# Shaping a minibinder against a DUF86 protein

A tryptophan sat in the middle of the binding site on this target, a DUF86 domain-containing protein from Actinomycetes. The binder was a helical minibinder of 88 residues. Nothing here was measured: all structures and outcomes were computed predictions.

Target sequence: MPGPCMRREFLILSELRDAAIAARDLVGDLSAPDINADPMRRAALLWQFTVLGEAANQIPDGIRDANPQIPWRAASRMRNRIVHGYWDIDVETLVATAADDLPAMIAELEALIGQFT

Starting binder: DEEEEEEEIEEILKMMVLQIDIMLVMLKAVAEKGKNGLSEEDREIASNVISQAIKFFPRNLEELEKAGFSPDEVFRRVFELRRERKAQ

Co-folded model of the target and the binder:
């Protein structure tokens, strides 16, 4: 069992991984037009990217610096675009991110999380 | 320090505004789709988001309560910030 400090970091990393998995699964094989035609799925996808970026921002610098293979900054920038751009986000970008970037990120997060168990 | 703490509070409030706006769109979609019964997939999608909100909103409120805000003050500031954003 991790201690109090490592328990918090483990929780945040788990939430980060879970949001990434949810975003990947929301997109699946769907195109941006498919996502745009489904307001529920579009809202859920935006939600998961805000969770992903917020969790990435809460990870201590020591962990982020030790794990540069995880795209912490890219996740944070996506959250910032959504927060500051409202609903003016390009869904094509979200779909591409989920299809092209999240699978590798999930694998790296799972490896990192495994160090806490 | 007070400046760093105030910036942190503002970021929590901005996130709450965004998540409330997303939740409203989600709930509208649930209501519209649900007229004919939600599919199993749509139920799972909505349930996952709602489950996350149940976890995250109390944490955000607790953080702001530690900074001295009552729940009423938190939501007053959230809706005030939301109004300011819409006025621009």
């Amino acid at each position: 069992m991790p201690g109090p400090c490592m328990r918090r970091e483990f929780l945040i990393l788990s939430e980060l991984r879970d949001a990434a998995i949810a975003a990947r699964d929301l997109v699946g094989d769907l195109s941006a037009p498919d996502i745009n035609a489904d307001p529920m799925r579009r809202a859920a996808l935006l939600w998961q990217f805000t969770v992903l970026g917020e969790a990435a921002n809460q990870i201590p610098d020591g962990i982020r610096d030790a794990n540069p293979q995880i795209p912490w900054r890219a996740a944070s920038r996506m959250r910032n675009r959504i927060v500051h751009g409202y609903w003016d986000i390009d869904v094509e970008t979200l779909v591409a991110t989920a299809a092209d970037d999240l699978p590798a990120m999930i694998a790296e997060l799972e490896a990192l999380i495994g160090q806490f168990t | 320090d007070e400046e760093e703490e105030e910036e942190e509070i503002e970021e929590i409030l901005k996130m709450m505004v965004l998540q409330i706006d997303i939740m409203l769109v989600m709930l509208k979609a649930v209501a519209e789709k649900g007229k004919n019964g939600l599919s199993e997939e749509d139920r799972e999608i909505a349930s996952n988001v709602i489950s996350q909100a149940i976890k995250f909103f109390p944490r955000n409120l607790e953080e702001l309560e530690k900074a001295g805000f009552s729940p009423d003050e938190v939501f007053r500031r959230v809706f005030e910030l939301r109004r300011e954003r819409k006025a621009q």

That tryptophan, target W47, met the binder's first two helices. Helix 1 also ran past target M40, A43, T50 and I82, while helix 2 reached target E15 and R41. Mutations below are always in the binder, and each design was compared with its parent, the best design up to that point.

## Design 1: M23I, D42P

M23I and D42P, placed in the parent, left predicted binding about where it was. Binder I23 lost the methionine's contact with target W47. P42 still touched target M40 and removed a negative charge near target D38, without net benefit. Neither was kept.

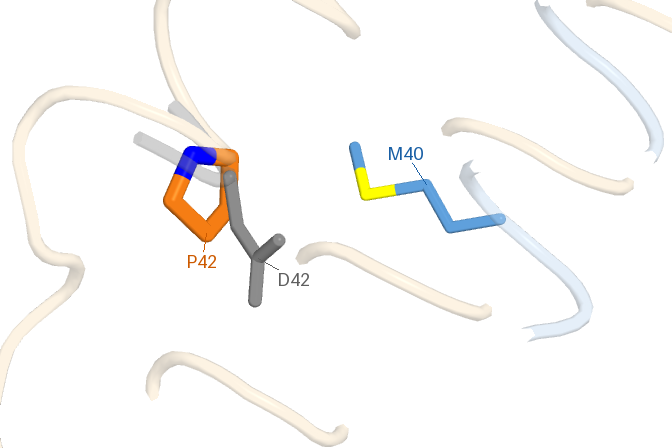
D42P beside target M40, with the old side chain gray, the new one orange and target residues blue. Throughout, dashed lines are the polar contacts of just the one model drawn; the discussion ignores those that don't recur across predictions.

## Design 2: Q19N, R59W

With Q19N and R59W engineered in, the binder was predicted to be an essentially unchanged partner. Binder N19 still lay against target W47. W59 gave up the salt bridge to target E15 and only grazed target Q58, suggesting that this bridge mattered little. The parent stayed.

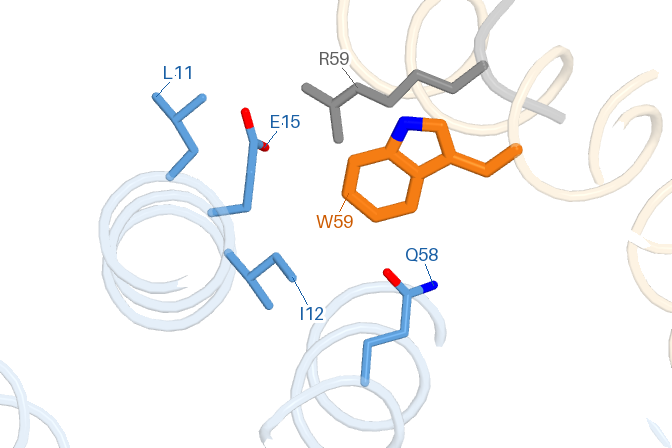
R59W with target L11, I12, E15 and Q58.

## Design 3: L18F, I22V

The L18F/I22V variant was predicted to bind more strongly than the parent. Binder L18 had touched target T50, I82 and V83; F18 left V83 but added L46, W47 and Y86. The smaller binder V22 kept target A43 and W47 while releasing L46 and W87. The ring plausibly filled this hydrophobic patch as its neighbor made room, though the mutations were not tested separately. Both were carried forward.

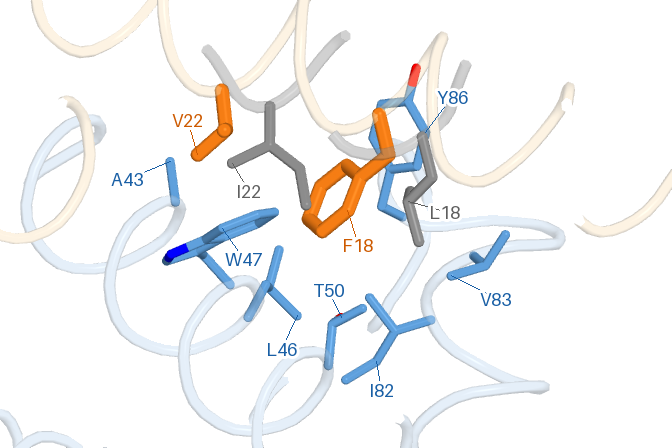
L18F and I22V among target A43, L46, W47, T50, I82, V83 and Y86.

## Design 4: K55R, R59D

K55R with R59D was likely a wash. Binder R55 preserved the lysine's salt bridge to target E15, while D59 lost the arginine's. One positive partner for E15 appeared sufficient. The pair was dropped.

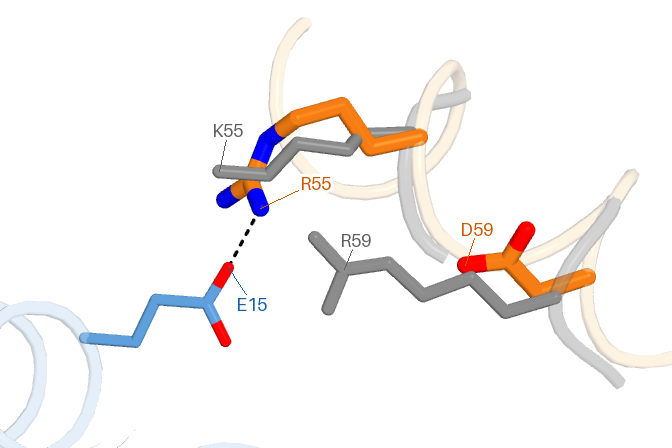
K55R and R59D near target E15.

## Design 5: M16I, D21V, F56M

Given M16I, D21V and F56M, the binder was expected to bind worse. Binder position 16 made no stable contact either way. V21 still touched target Y86 but could not form the aspartate's hydrogen bond. M56 kept target W47 and V51, exchanging E15 for E54. Binder K55 and R85 also lost contacts, so the cause was unclear, and the parent was retained.

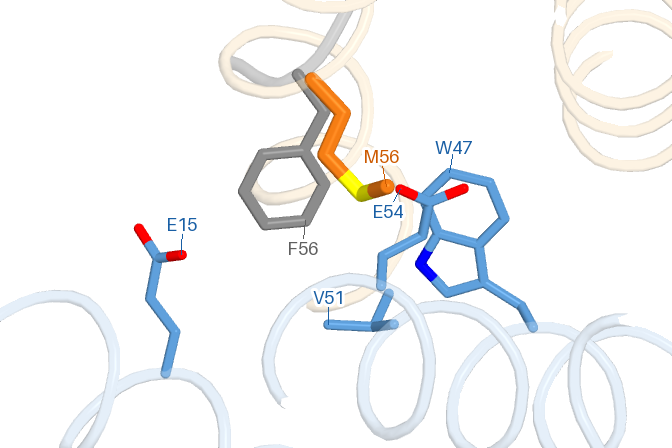
F56M with target E15, W47, V51 and E54.

## Design 6: F18K, R59H

Predicted affinity with F18K and R59H was severely compromised. No reliable binding arrangement emerged, so the new contacts could not be read. Other substitutions at binder position 59 had been tolerated, pointing to K18, which would put a charge into the hydrophobic patch around target L46, W47 and I82. Both were discarded.

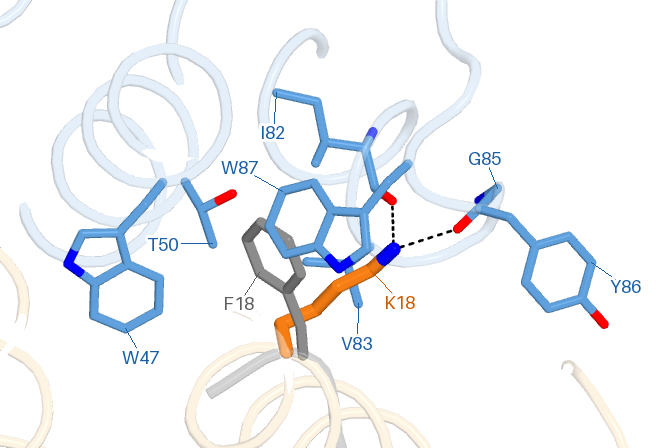
F18K with target W47, T50, I82, V83 and Y86.

## Design 7: E11D, K14S, M26Q

E11D, K14S and M26Q together shifted predicted binding favorably. The shorter binder D11 kept the salt bridge to target R79 and the hydrogen bond to target H84. S14 largely withdrew from H84, and binder M15 gained contact with target V83. Q26 traded methionine's packing against target M40, A43 and A44 for a hydrogen bond to the M40 backbone. No single mutation could be credited, and all three entered the new parent.

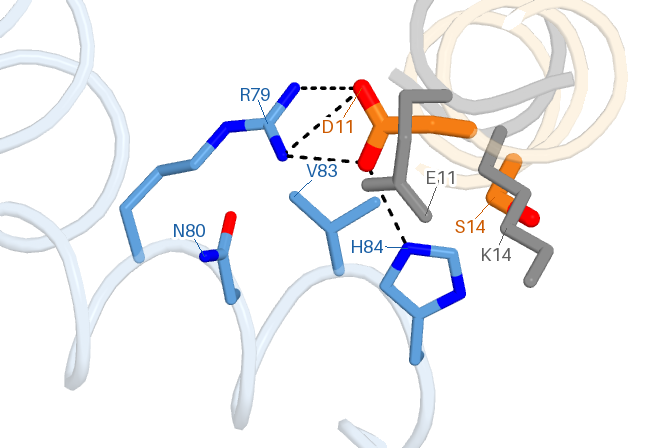
E11D and K14S beside target R79, N80, V83 and H84.

## Design 8: F18L, D21T, K55R

F18L, D21T and K55R made the binder a much looser partner in the prediction. Binder L18 no longer reached target L46 or W47, T21 lost the hydrogen bond to target Y86, and R55 lost the bridge to target E15. Since K55R had been tolerated in design 4, the helix 1 changes seemed the likelier cause. None was kept.

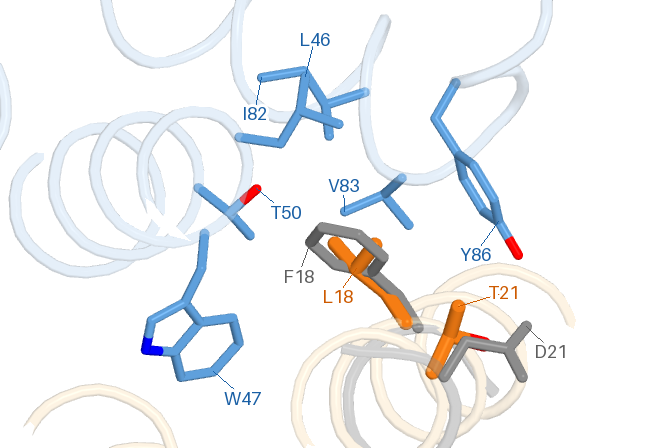
F18L and D21T with target L46, W47, T50, I82, V83 and Y86.

## Design 9: E8R, D21V, A29F

The E8R/D21V/A29F variant was predicted to bind less strongly than the parent. Binder position 8 stayed out of the interface, and V21 again lacked the hydrogen bond to target Y86. The bulky F29 added target P39 to its M40 contact, but binder K33 lost its bridge to target D38 and binder I45 left M40, perhaps through crowding. The parent stood.

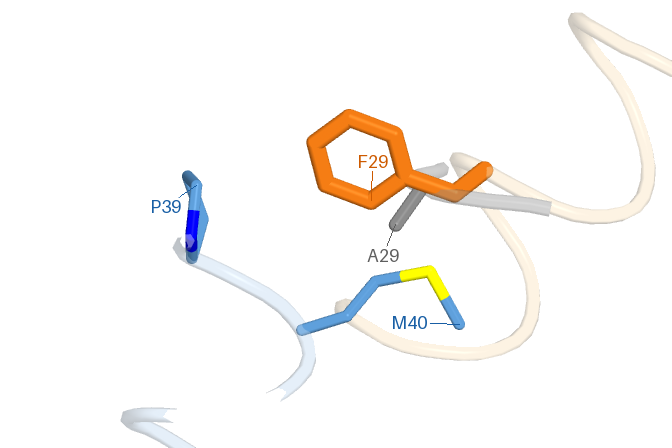
A29F against target P39 and M40.

## Design 10: V25A, F56R, R59K

V25A, F56R and R59K likely made little difference. Binder A25 only brushed target A43, where valine had packed. R56 still lay on target W47 and V51 and formed a salt bridge with target E15, as binder positions 55 and 59 lost theirs. Arginine's long stem and charged tip may have served both roles. The set was not adopted.

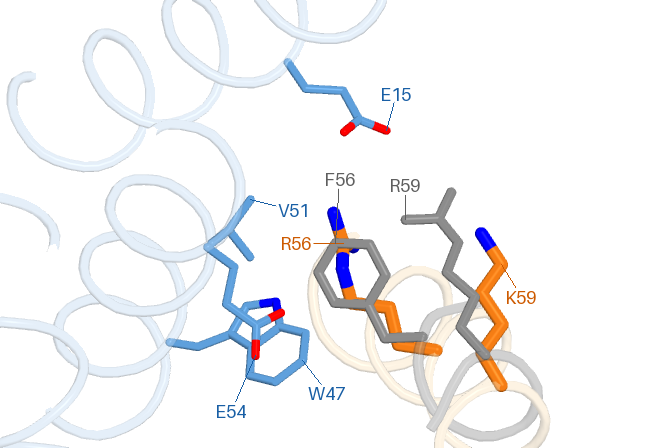
F56R and R59K with target E15, W47, V51 and E54.

## Design 11: E10D, Q52Y, A53S

With E10D, Q52Y and A53S, the binder was expected to hold the target less well. Binder position 10 remained marginal. Y52 packed against target W47 and V51 but lost the glutamine's hydrogen bonds to target W47 and Q48, while the polar S53 scarcely met W47. Either loss could explain the result, and the mutations were dropped.

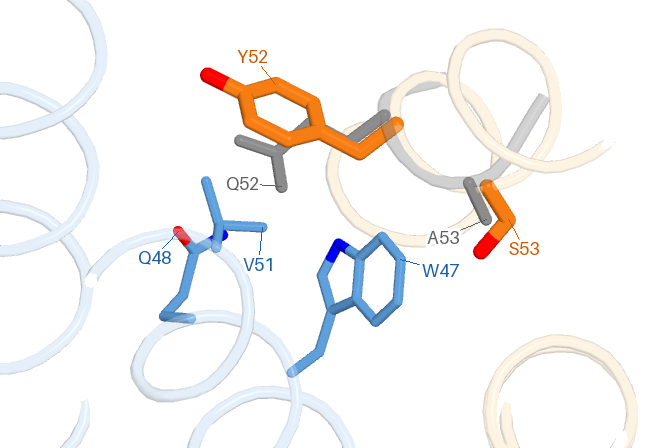
Q52Y and A53S around target W47, Q48 and V51.

## Design 12: V22E, R59I

V22E with R59I sharply compromised predicted affinity. The complex could not be modelled with confidence. Binder V22 had rested on target A43 and W47, where a glutamate would probably be buried without a countercharge. That seemed more costly than losing binder R59's dispensable bridge. The parent was retained.

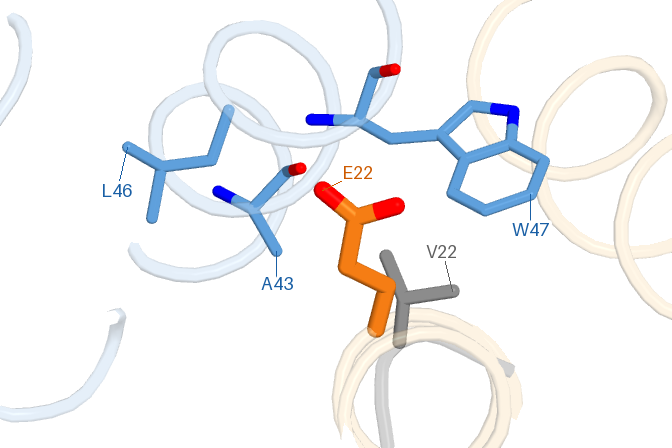
V22E laid onto the parent's pose, with target A43, L46 and W47.

## Design 13: D21V, R59K

D21V and R59K, placed in the parent, shifted predicted binding unfavorably. Binder K59 made no lasting contact with target E15. V21 lost the hydrogen bond to target Y86, and binder R85 let go of target W87 and the V83 backbone. R59K had been tolerated in design 10, so suspicion fell on D21V. Neither was kept.

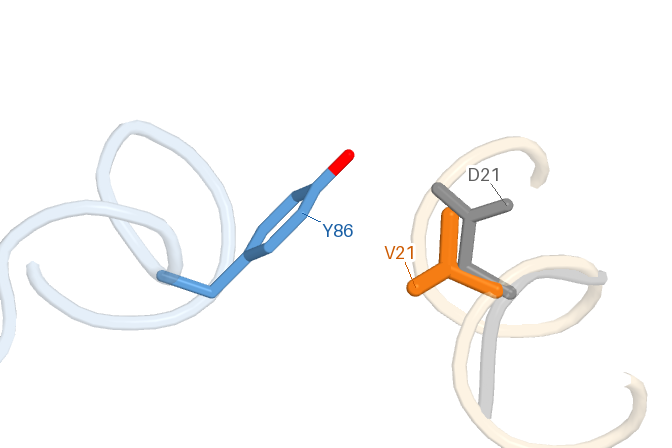
D21V beside target Y86.

## Design 14: F18Y, D42E, Q52E

Engineering in F18Y, D42E and Q52E gave a far looser predicted partner. The binder took a different pose, with none of these residues in stable contact. The hydroxyl of binder Y18 may have fitted the hydrophobic patch poorly, or E52 may have been unwelcome beside target W47; E42 retained a negative charge that had sat near target D38. The causes could not be separated, and all three were discarded.

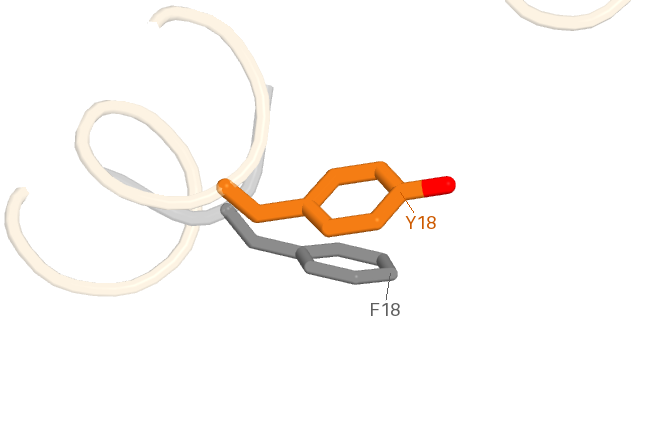
F18Y, with the old binder laid onto the new pose and no target residue close enough to draw.

## Design 15: A53V, V74S

The A53V/V74S variant was predicted to bind about as strongly as the parent. Binder V53 touched target W47 as alanine had, suggesting room for a slightly larger nonpolar group. Binder position 74, in helix 3, made no stable target contact either way. The parent stayed.

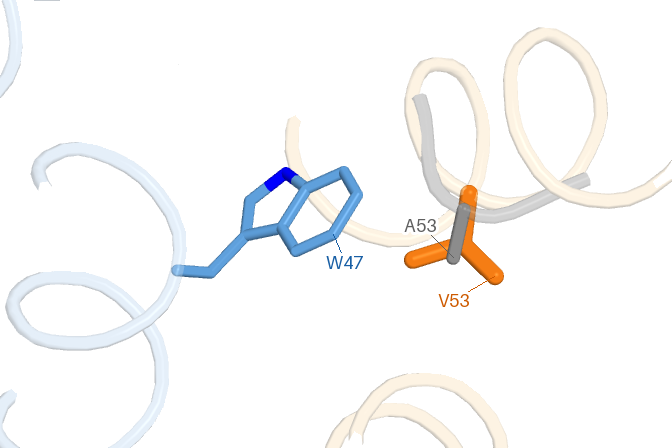
A53V against target W47.

## Design 16: R59K, K86A

R59K with K86A was likely neutral. Binder position 86 lay outside the interface, and binder positions 55 and 59 both lost their bridges to target E15 without evident cost. This strengthened the case against D21V in design 13. Neither mutation was carried forward.

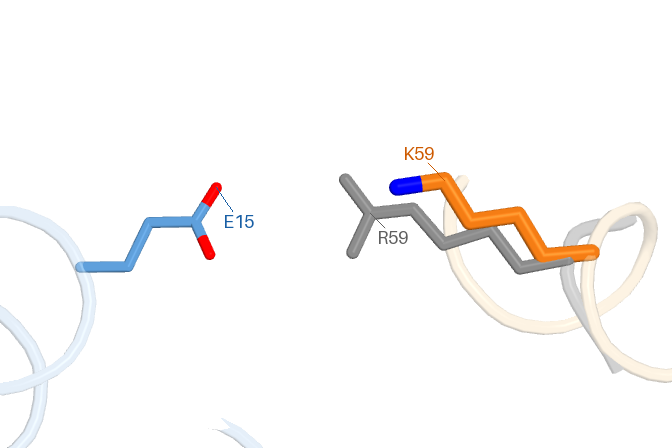
R59K near target E15.

## Design 17: E41D, N48Q, R59V

Given E41D, N48Q and R59V, the binder was expected to bind much as before. Binder D41 preserved the salt bridge to target R41, position 48 still only skimmed target A22 and Q48, and V59 lost the bridge to target E15. The parent was retained.

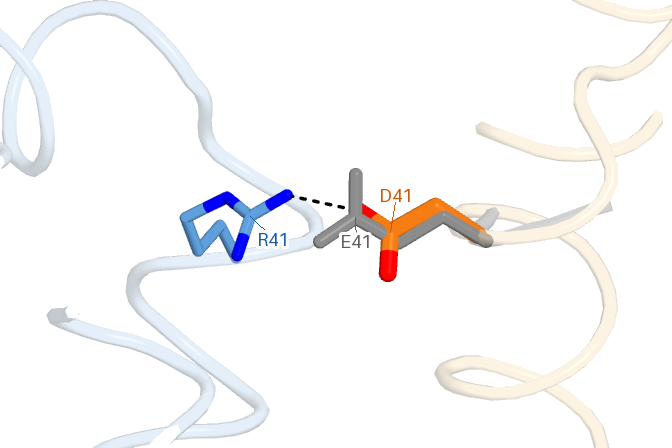
E41D beside target R41.

## Design 18: D11Y, V17Y, A46I

Predicted affinity with D11Y, V17Y and A46I was compromised. Binder Y11 hydrogen-bonded to target E54 and R79 but gave up the R79 salt bridge and its hold on target H84. Y17 gained contacts with target Y86 and W87, and I46 with target M40, while binder M15, V22 and K33 lost some of theirs. The added bulk may have unsettled the existing fit. None was kept.

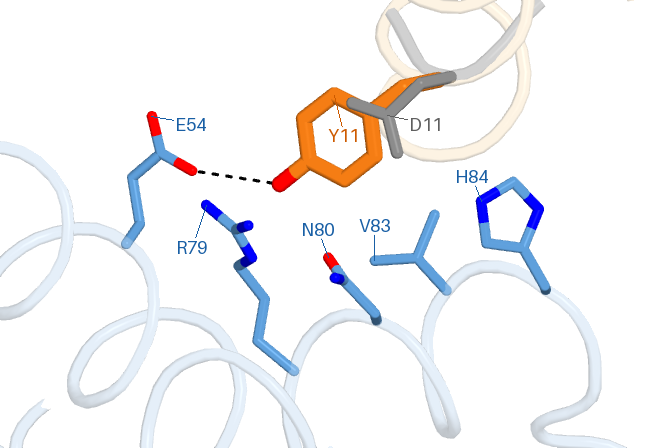
D11Y with target E54, R79, N80, V83 and H84.

## What the target wanted

Design 7 was the best overall, carrying E11D, K14S, L18F, I22V and M26Q. It was predicted to bind far better than the starting binder, with a confidently modelled interface.

Final binder: DEEEEEEEIEDILSMMVFQIDVMLVQLKAVAEKGKNGLSEEDREIASNVISQAIKFFPRNLEELEKAGFSPDEVFRRVFELRRERKAQ

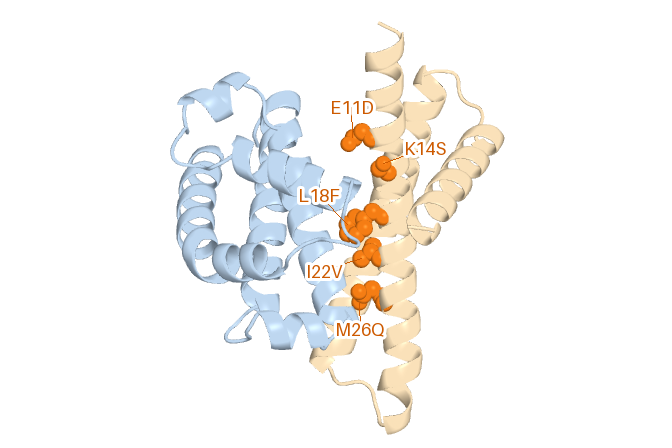
The final complex, with the target pale blue, the binder pale orange and the side chains that differ from the start as orange spheres.

The predictions favored a hydrophobic center around target W47: phenylalanine at binder position 18, valine at 22, and small nonpolar residues at 53, supported by binder M15 and V49. Around it they favored specific polar partners, with binder D11 meeting target R79 and H84, D21 meeting target Y86, and Q52 meeting target W47 and Q48. Binder S14 and Q26, the latter bonded to the target M40 backbone, arrived with D11, so their separate worth remained unknown. Salt bridges to target E15 appeared optional, and binder position 59 accepted varied side chains.

The predictions argued against charge at binder positions 18 and 22, and against losing the hydrogen bond at 21. Designs with leucine or tyrosine replacing binder F18, or with aromatic bulk at 11, 17, 29 or 52, also fared worse, although each of those mutations came with others.